Q: The target is a DUF4911 domain-containing protein from a Deltaproteobacteria bacterium.

Target sequence: MPPLRSVQMNPETFKMKKHYLYIDPREIYFLKFILEGYDGLGVINTIDREKGLIRVVVPECQTEVFEMLVSALSEELRLIPADVEEGEGEVTTN

Starting binder: DERALLERLLRVYLRQADELREEVAEYPKASDELYEQAREFARDVKELYFALSSSGGVDYEEVREDIKRLRRQFIRVLMMLLREKQEAAQ

Here is the predicted structure of the unmutated complex.
Amino acid sequence: MPPLRSVQMNPETFKMKKHYLYIDPREIYFLKFILEGYDGLGVINTIDREKGLIRVVVPECQTEVFEMLVSALSEELRLIPADVEEGEGEVTTN
Amino acid sequence: DERALLERLLRVYLRQADELREEVAEYPKASDELYEQAREFARDVKELYFALSSSGGVDYEEVREDIKRLRRQFIRVLMMLLREKQEAAQ
């Protein structure tokens, strides 16, 4: 969420969406660098460093900005959408 | 290496600028302002990229500030495009 210096968006614009991606693990630092530079675009977490599985949590109102960024990066960073099945993250981590 | 990192980032912005210009050019009802803003963004990215890649005495803090400005500019132009498309659909 942005700092308190500006008026907050209405509550429905704060909805967050999770994006799971595979990336070349050596490129995680570059994607983090890019995302830190975008004010409030998203938070990145490494789910499986060896496989290069990451999760980026993005405000729904910024989905199009994120999607254009991913499009511009996909060839260079080998970004591939990951199909995270509903059971994988819930059952195996318990 | 910070120069290499910033050069990689600006190449991404160049691709985004090209993509944005193509989307605006293919939109038949695009306003003159939208067209000018998309072209200005592309020009500003090219100028920063050229300055970074052709100069040895680069102030990287200033380049990072310019990059932040370019990101806000990109978002503004993209939002303008989306708003014009939504208004035309009404």
């Amino acid at each position: 969420m942005p700092p308190l210096r500006s008026v907050q968006m209405n509550p429905e614009t704060f909805k967050m969406k999770k994006h799971y991606l595979y990336i070349d693990p050596r490129e995680i630092y570059f994607l983090k660098f890019i995302l830190e530079g975008y004010d409030g675009l998203g938070v990145i977490n490494t789910i499986d460093r060896e496989k290069g599985l990451i999760r980026v949590v993005v405000p729904e109102c910024q989905t199009e900005v994120f999607e254009m960024l991913v499009s511009a990066l996909s060839e260079e960073l080998r970004l591939i959408p990951a199909d995270v099945e509903e059971g994988e993250g819930e059952v195996t981590t318990n | 290496d910070e120069r290499a990192l910033l050069e990689r980032l600006l190449r991404v912005y160049l691709r985004q600028a090209d993509e944005l210009r193509e989307e605006v050019a293919e939109y038949p009802k695009a306003s003159d302002e939208l067209y000018e803003q998309a072209r200005e963004f592309a020009r500003d990215v090219k100028e920063l990229y050229f300055a970074l890649s052709s100069s040895g005495g680069v102030d990287y803090e200033e380049v990072r500030e310019d990059i932040k400005r370019l990101r806000r500019q990109f978002i503004r132009v993209l939002m303008m495009l989306l708003r014009e498309k939504q208004e035309a659909a009404q």

A: Every structure and binding outcome here is computed rather than measured.

Q: In the binder's first helix, Arg15 forms a salt bridge with target Glu76 and hydrogen-bonds to the backbone of target Ala72. What does Arg15 to Tyr do?

A: Predicted affinity is lower, and no reliable pose emerges. The rigid ring may fit poorly where a flexible side chain sat.

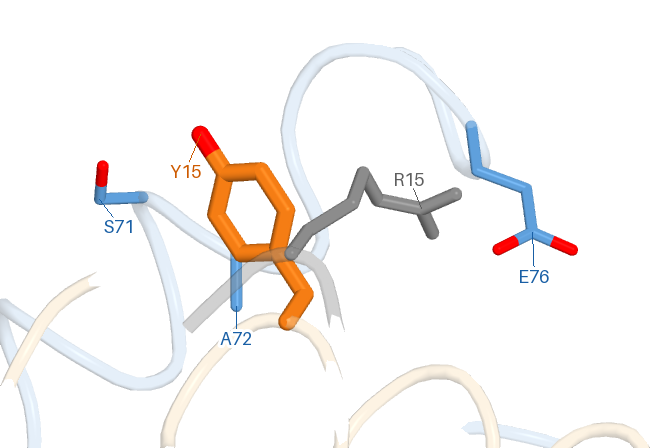
Arg15 to Tyr near Ser71, Ala72 and Glu76, with the old side chain gray, the new one orange and target residues blue. Dashes in these pictures mark polar contacts in a single prediction; the description keeps to bonds found in a majority of the models.

Q: Leu5, in the same helix, rests against target Phe30 and Phe33. What about Leu5 to Val?

A: It is expected to reduce affinity sharply, and the binder's placement becomes uncertain. Valine may be too short to reach those rings.

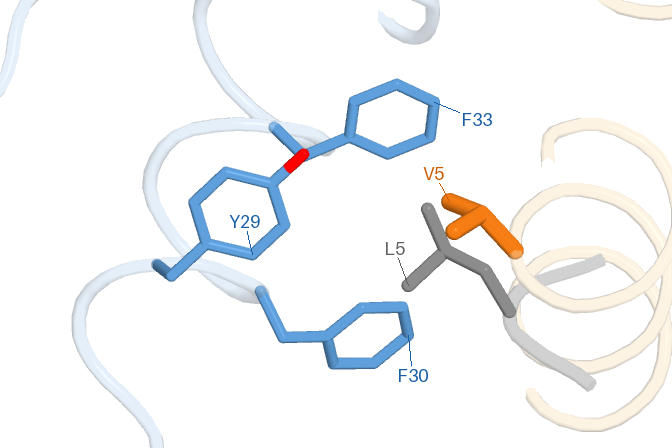
Leu5 to Val beside target Tyr29, Phe30 and Phe33.

Q: Consider Lys29 to Gly in a loop, with Arg64 to Lys, Asp66 to Glu and Arg71 to Gln in helix 3. Arg64 touches target Phe33, Arg71 touches target Gly37 and Tyr38, and the others have no steady partner.

A: That gives a large predicted loss. With no dependable pose and four simultaneous mutations, the cause stays open.

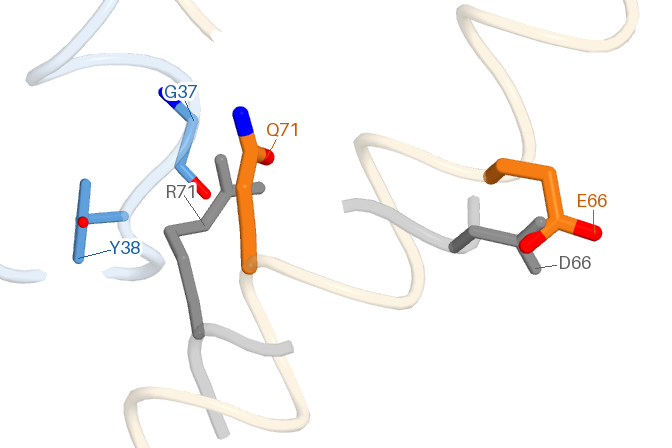
Arg71 to Gln and Asp66 to Glu, with target Gly37 and Tyr38.

Q: How about Gln16 to Met, Glu36 to Gln and Lys68 to Arg? Only Gln16 has a steady contact, a hydrogen bond to target Tyr38.

A: This is predicted to be beneficial and becomes the current lead. Met16 packs against target Leu69, Arg68 grazes target Gly37 and Tyr38, and helix 2's Gln36 stays uninvolved, while binder Leu78 loses target Met68. Methionine plausibly suits this hydrophobic patch, though its contribution isn't isolated.

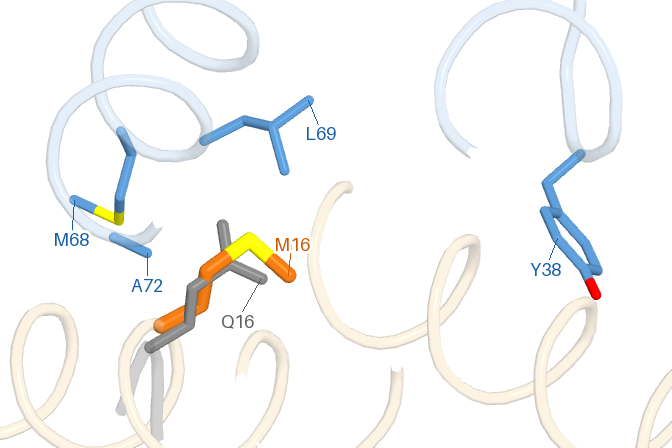
Gln16 to Met among target Tyr38, Met68, Leu69 and Ala72.

Q: In helix 3, Arg64 now lacks a steady partner, Arg71 touches target Tyr38 and Leu41 and pairs with Asp39, and Leu78 meets target Glu64 and Val65. What follows from Arg64 to Lys, Arg71 to Lys and Leu78 to Phe?

A: The design is predicted to bind more weakly. Phe78 adds target Met68 and Lys64 stays unengaged, but Lys71 only brushes the target. Looser contact there may contribute.

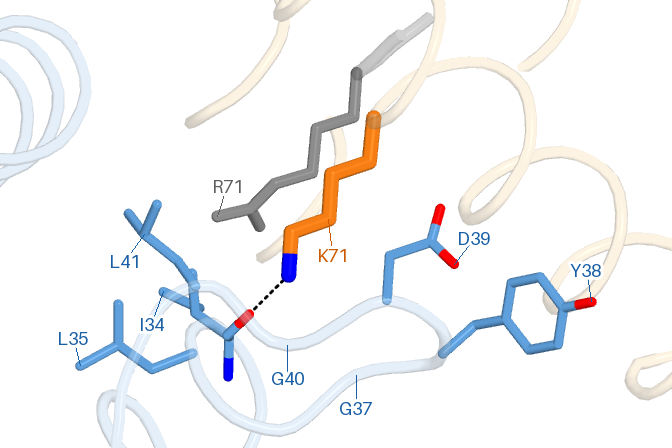
Arg71 to Lys near target Ile34, Gly37, Tyr38, Asp39 and Leu41.

Q: Glu23 in helix 1 just grazes target Met68. And Glu23 to Tyr?

A: Predicted affinity is much lower. Tyr23 finds no steady partner, but losing so faint a contact hardly explains the drop.

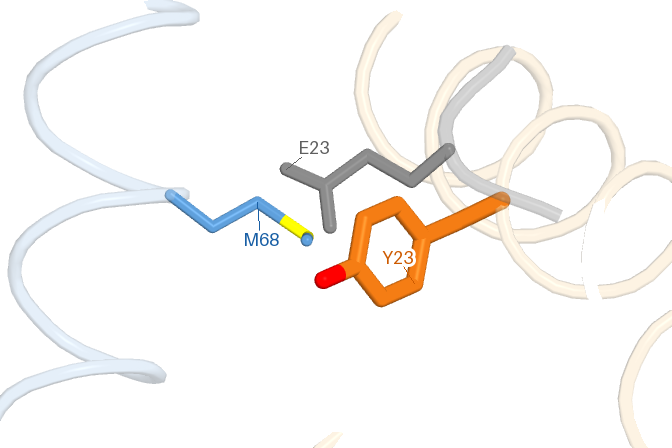
Glu23 to Tyr near target Met68.

Q: Suppose Arg15 to Tyr comes with Glu23 to Arg, Arg64 to Lys and Leu82 to Gln. Arg15 holds target Ala72 and Glu76, Glu23 and Arg64 contact little or nothing, and Leu82 in helix 3 touches target Glu64.

A: The set is predicted to be deleterious. Arg23 and Leu78 pack against target Met68, and Gln82 hydrogen-bonds to target Glu64. Tyr15 still touches Ala72 but loses both polar interactions, and is a suspect given its predicted loss alone.

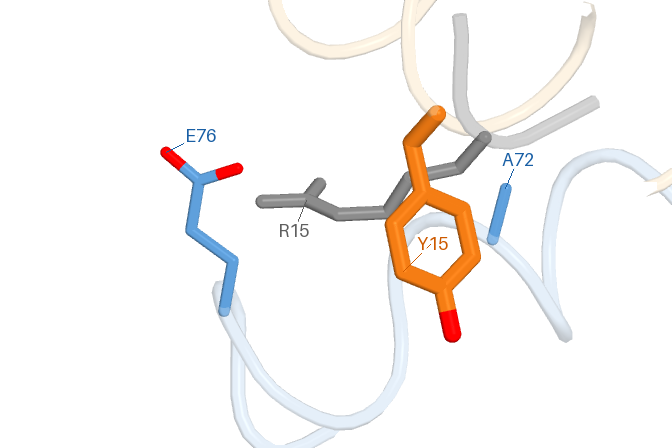
Arg15 to Tyr beside target Ala72 and Glu76.

Q: Arg8 in helix 1 forms salt bridges with target Glu27 and Glu76 and lies against Phe30. What happens with Arg8 to His?

A: A large predicted loss, with no trustworthy pose. Histidine, shorter and mostly uncharged, probably cannot link the two glutamates.

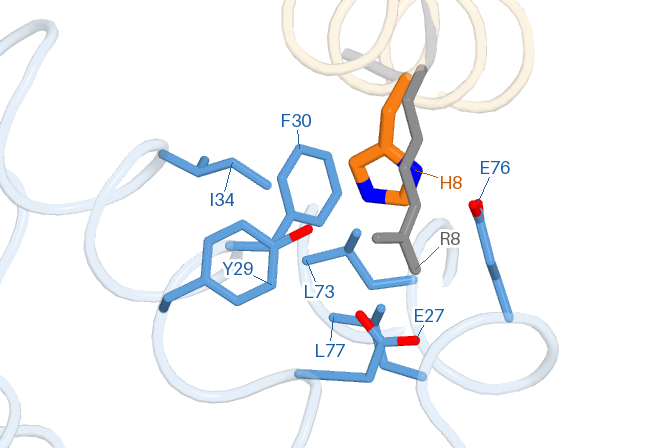
Arg8 to His, laid onto the earlier pose, near target Glu27, Phe30 and Glu76.

Q: Take Tyr13 to Glu, Glu19 to Leu and Glu23 to Leu in helix 1, plus Arg71 to Gln. Tyr13 has no steady partner, Glu19 touches target Met68 and hydrogen-bonds to Ser71, Glu23 grazes Met68, and Arg71 meets target Tyr38, Asp39 and Leu41.

A: Together they are expected to enhance affinity, and all enter the current lead. Glu13 hydrogen-bonds to target Tyr38, Leu19 meets target Ala72, Leu23 meets target Met68, and Gln71 lies against target Gly37 and Tyr38. Binder Met16 and Ile75 also gain contacts. Replacing glutamates with leucines may suit the nonpolar patch on this acidic target, but the credit is shared.

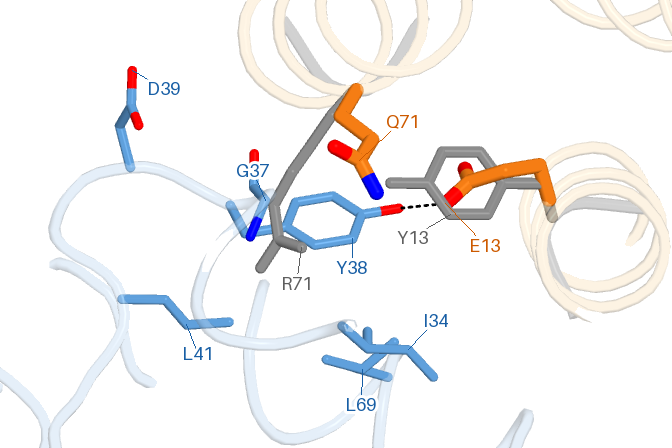
Arg71 to Gln and Tyr13 to Glu around target Gly37, Tyr38 and Asp39.

Q: What of Leu23 to Asn, Leu78 to Phe and Leu82 to Phe? These leucines touch, respectively, target Met68, Val65 with Met68, and Glu64.

A: Predicted affinity is lower. Phe78 adds target Glu64 and Leu19 gains target Met68, but Asn23 and Phe82 only skim their partners. Thinner packing at those two positions could be responsible.

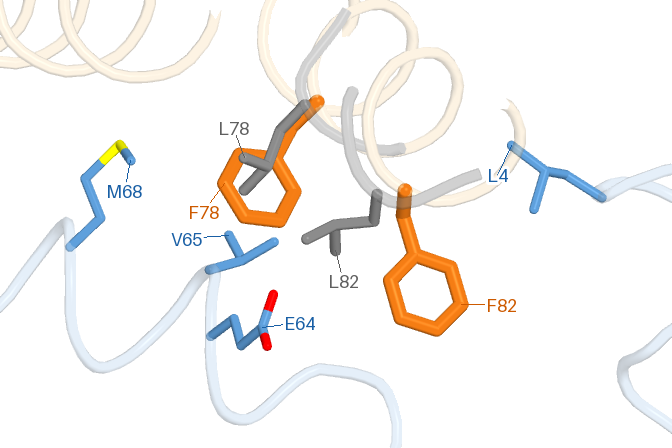
Leu78 to Phe and Leu82 to Phe near target Glu64, Val65 and Met68.

Q: Now Arg8 to Tyr, Val12 to Met, Arg68 to Tyr and Leu82 to Ile. Arg8 links the target glutamates and contacts Tyr29 and Phe30, Val12 sits against target Phe30 and Leu73, Arg68 brushes target Gly37, and Leu82 touches target Glu64.

A: The design is predicted to bind far more weakly, and its pose is unresolved. Losing Arg8's salt bridges may be enough, as the histidine variant suggests.

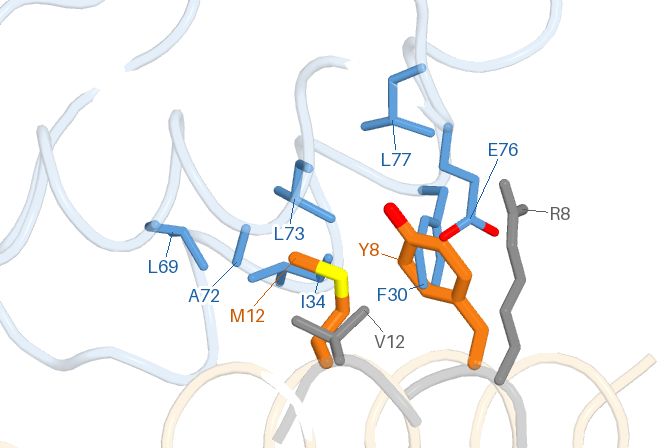
Arg8 to Tyr and Val12 to Met, laid onto the earlier pose, near target Phe30, Leu73 and Glu76.

Q: Leu20 in helix 1 makes only glancing contact with target Met68. How does Leu20 to Ser fare?

A: It is predicted to be strongly deleterious. Ser20 has no steady partner, and neighboring Leu19 loses target Ala72. Perhaps leucine supports the binder's own fold, since serine is small, polar and less favorable in helices.

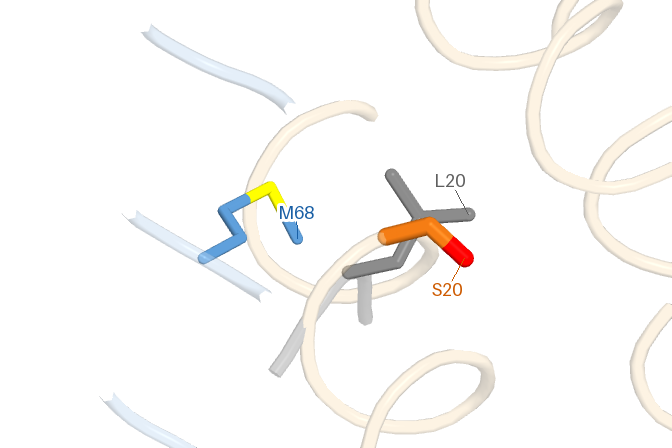
Leu20 to Ser near target Met68.

Q: Leu9 in helix 1 lies against target Phe33 and Ile34. What about Leu9 to Ala?

A: A predicted gain, so Ala9 joins the current lead. It keeps Phe33, while binder Val12 picks up Ile34 and binder Arg68 packs against Phe33 and hydrogen-bonds to its backbone. The smaller side chain may let its neighbors settle closer.

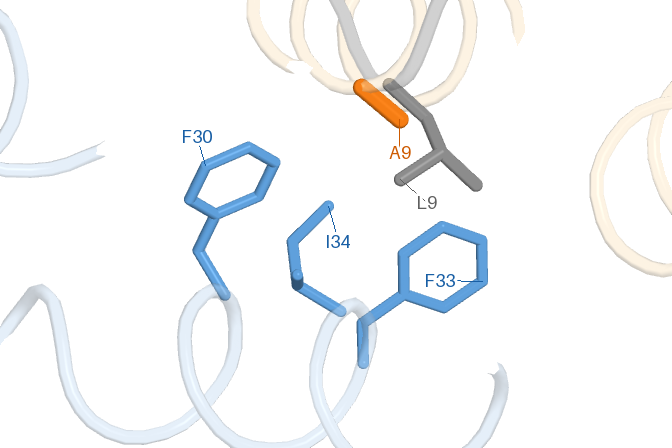
Leu9 to Ala beside target Phe30, Phe33 and Ile34.

Q: And Arg8 to His, Ala9 to Phe, Arg64 to Trp and Arg68 to Tyr? Arg8 retains its salt bridges, the other three touch target Phe33, and Arg68 also meets target Gly37 and pairs with Glu36.

A: Predicted affinity is far lower, with no convincing pose. His8 gives a large predicted loss alone, and three added rings may also crowd Phe33.

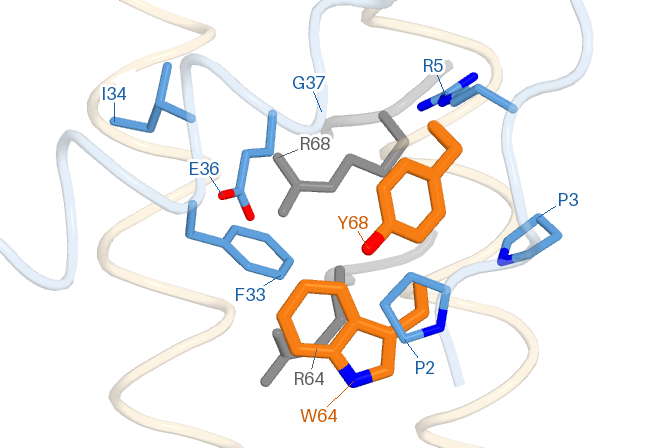
Arg68 to Tyr and Arg64 to Trp near target Phe33, Glu36 and Gly37.

Q: Leu5 still rests on target Phe30 and Phe33. What does Leu5 to Met do?

A: It is predicted to be neutral, so leucine stays. Met5 keeps both rings and adds target Tyr29, while binder Arg8 gains a hydrogen bond to the backbone of target Glu76, and Arg15 a salt bridge with target Glu75. Methionine apparently has the reach that valine lacks.

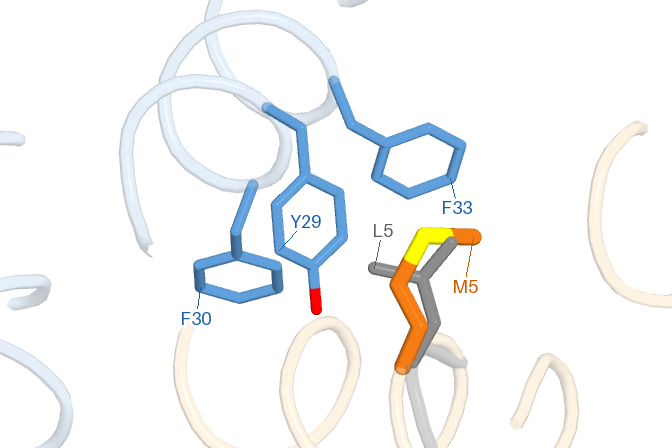
Leu5 to Met beside target Tyr29, Phe30 and Phe33, with the old binder laid onto the new pose.

Q: Leu78 in helix 3 touches target Val65 and Met68. What about Leu78 to His?

A: The design is predicted to bind more tightly and becomes the current lead. His78 keeps Val65 and hydrogen-bonds to target Glu64. In helix 1, Leu5 gains target Tyr29, and Arg8 and Arg11 add contacts with target Glu76. A polar ring probably suits this boundary between hydrophobic and acidic surface, offering a bond that leucine and phenylalanine cannot.

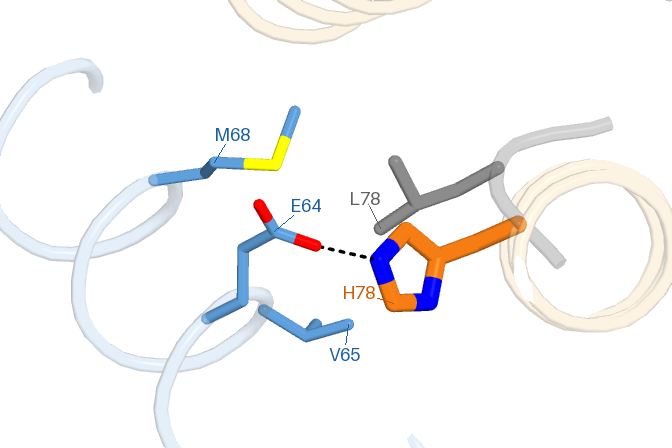
Leu78 to His beside target Glu64, Val65 and Met68.

Q: Arg15 now lies against target Ala72 and forms a salt bridge with Glu75. What follows from Arg15 to Gln?

A: Predicted affinity is about the same, so arginine stays. Gln15 keeps only Ala72, binder Arg8 gains a hydrogen bond to target Tyr29, and the helix 1 contacts that came with His78 disappear. The salt bridge seems dispensable here, so tyrosine's predicted loss may reflect shape more than charge.

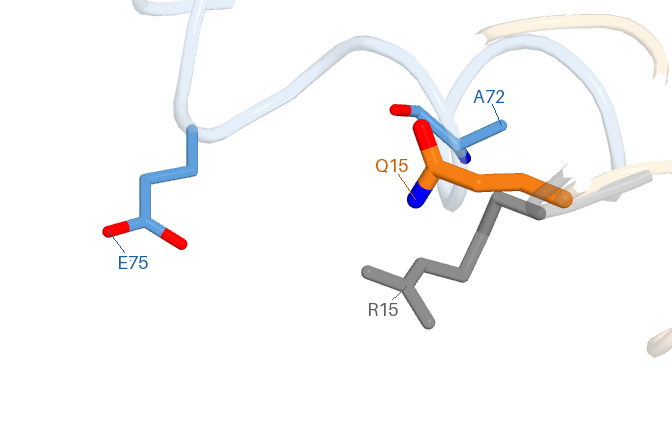
Arg15 to Gln beside target Ala72 and Glu75.

Q: Which design is best overall?

A: The one that adds His78, with a confidently modelled interface and much higher predicted affinity than the start. It carries Ala9, Glu13, Met16, Leu19, Leu23, Gln36, Arg68, Gln71 and His78.

Final binder: DERALLERALRVELRMADLLRELVAEYPKASDELYQQAREFARDVKELYFALSSSGGVDYEEVREDIRRLQRQFIRVHMMLLREKQEAAQ

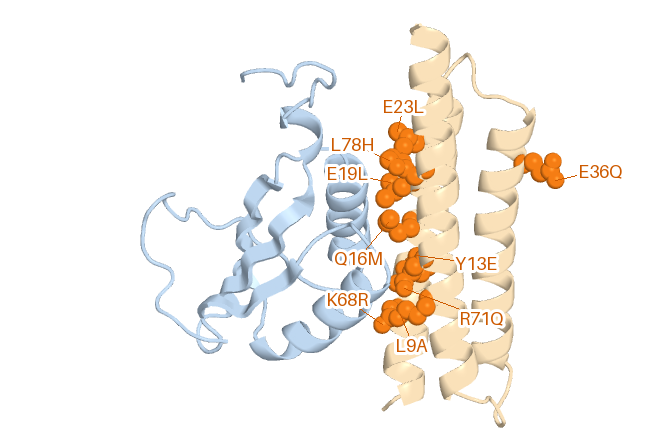
The final complex, with the target pale blue, the binder pale orange and side chains that differ from the start as orange spheres.

Q: What does this target want from a binder?

A: Along helix 1, the predictions favor Arg8 between target Glu27 and Glu76, leucine or methionine at 5 against the target's aromatic rings, and a small residue at 9 beside Val12. Position 15 accepts arginine or glutamine. Nonpolar Met16, Leu19 and Leu23 cover the patch around target Met68, and Glu13 bonds to target Tyr38, though these are supported only in combinations.

Along helix 3, they favor His78 beside target Glu64. Arg68 and Gln71, also introduced in combinations, hydrogen-bond to the target backbone, while Phe74 and Ile75, never varied, cover target Tyr38 and Val65.

The predictions argue against replacing Arg8, shortening Leu5, swapping Leu20 for serine, or placing tyrosine at 15 or 23.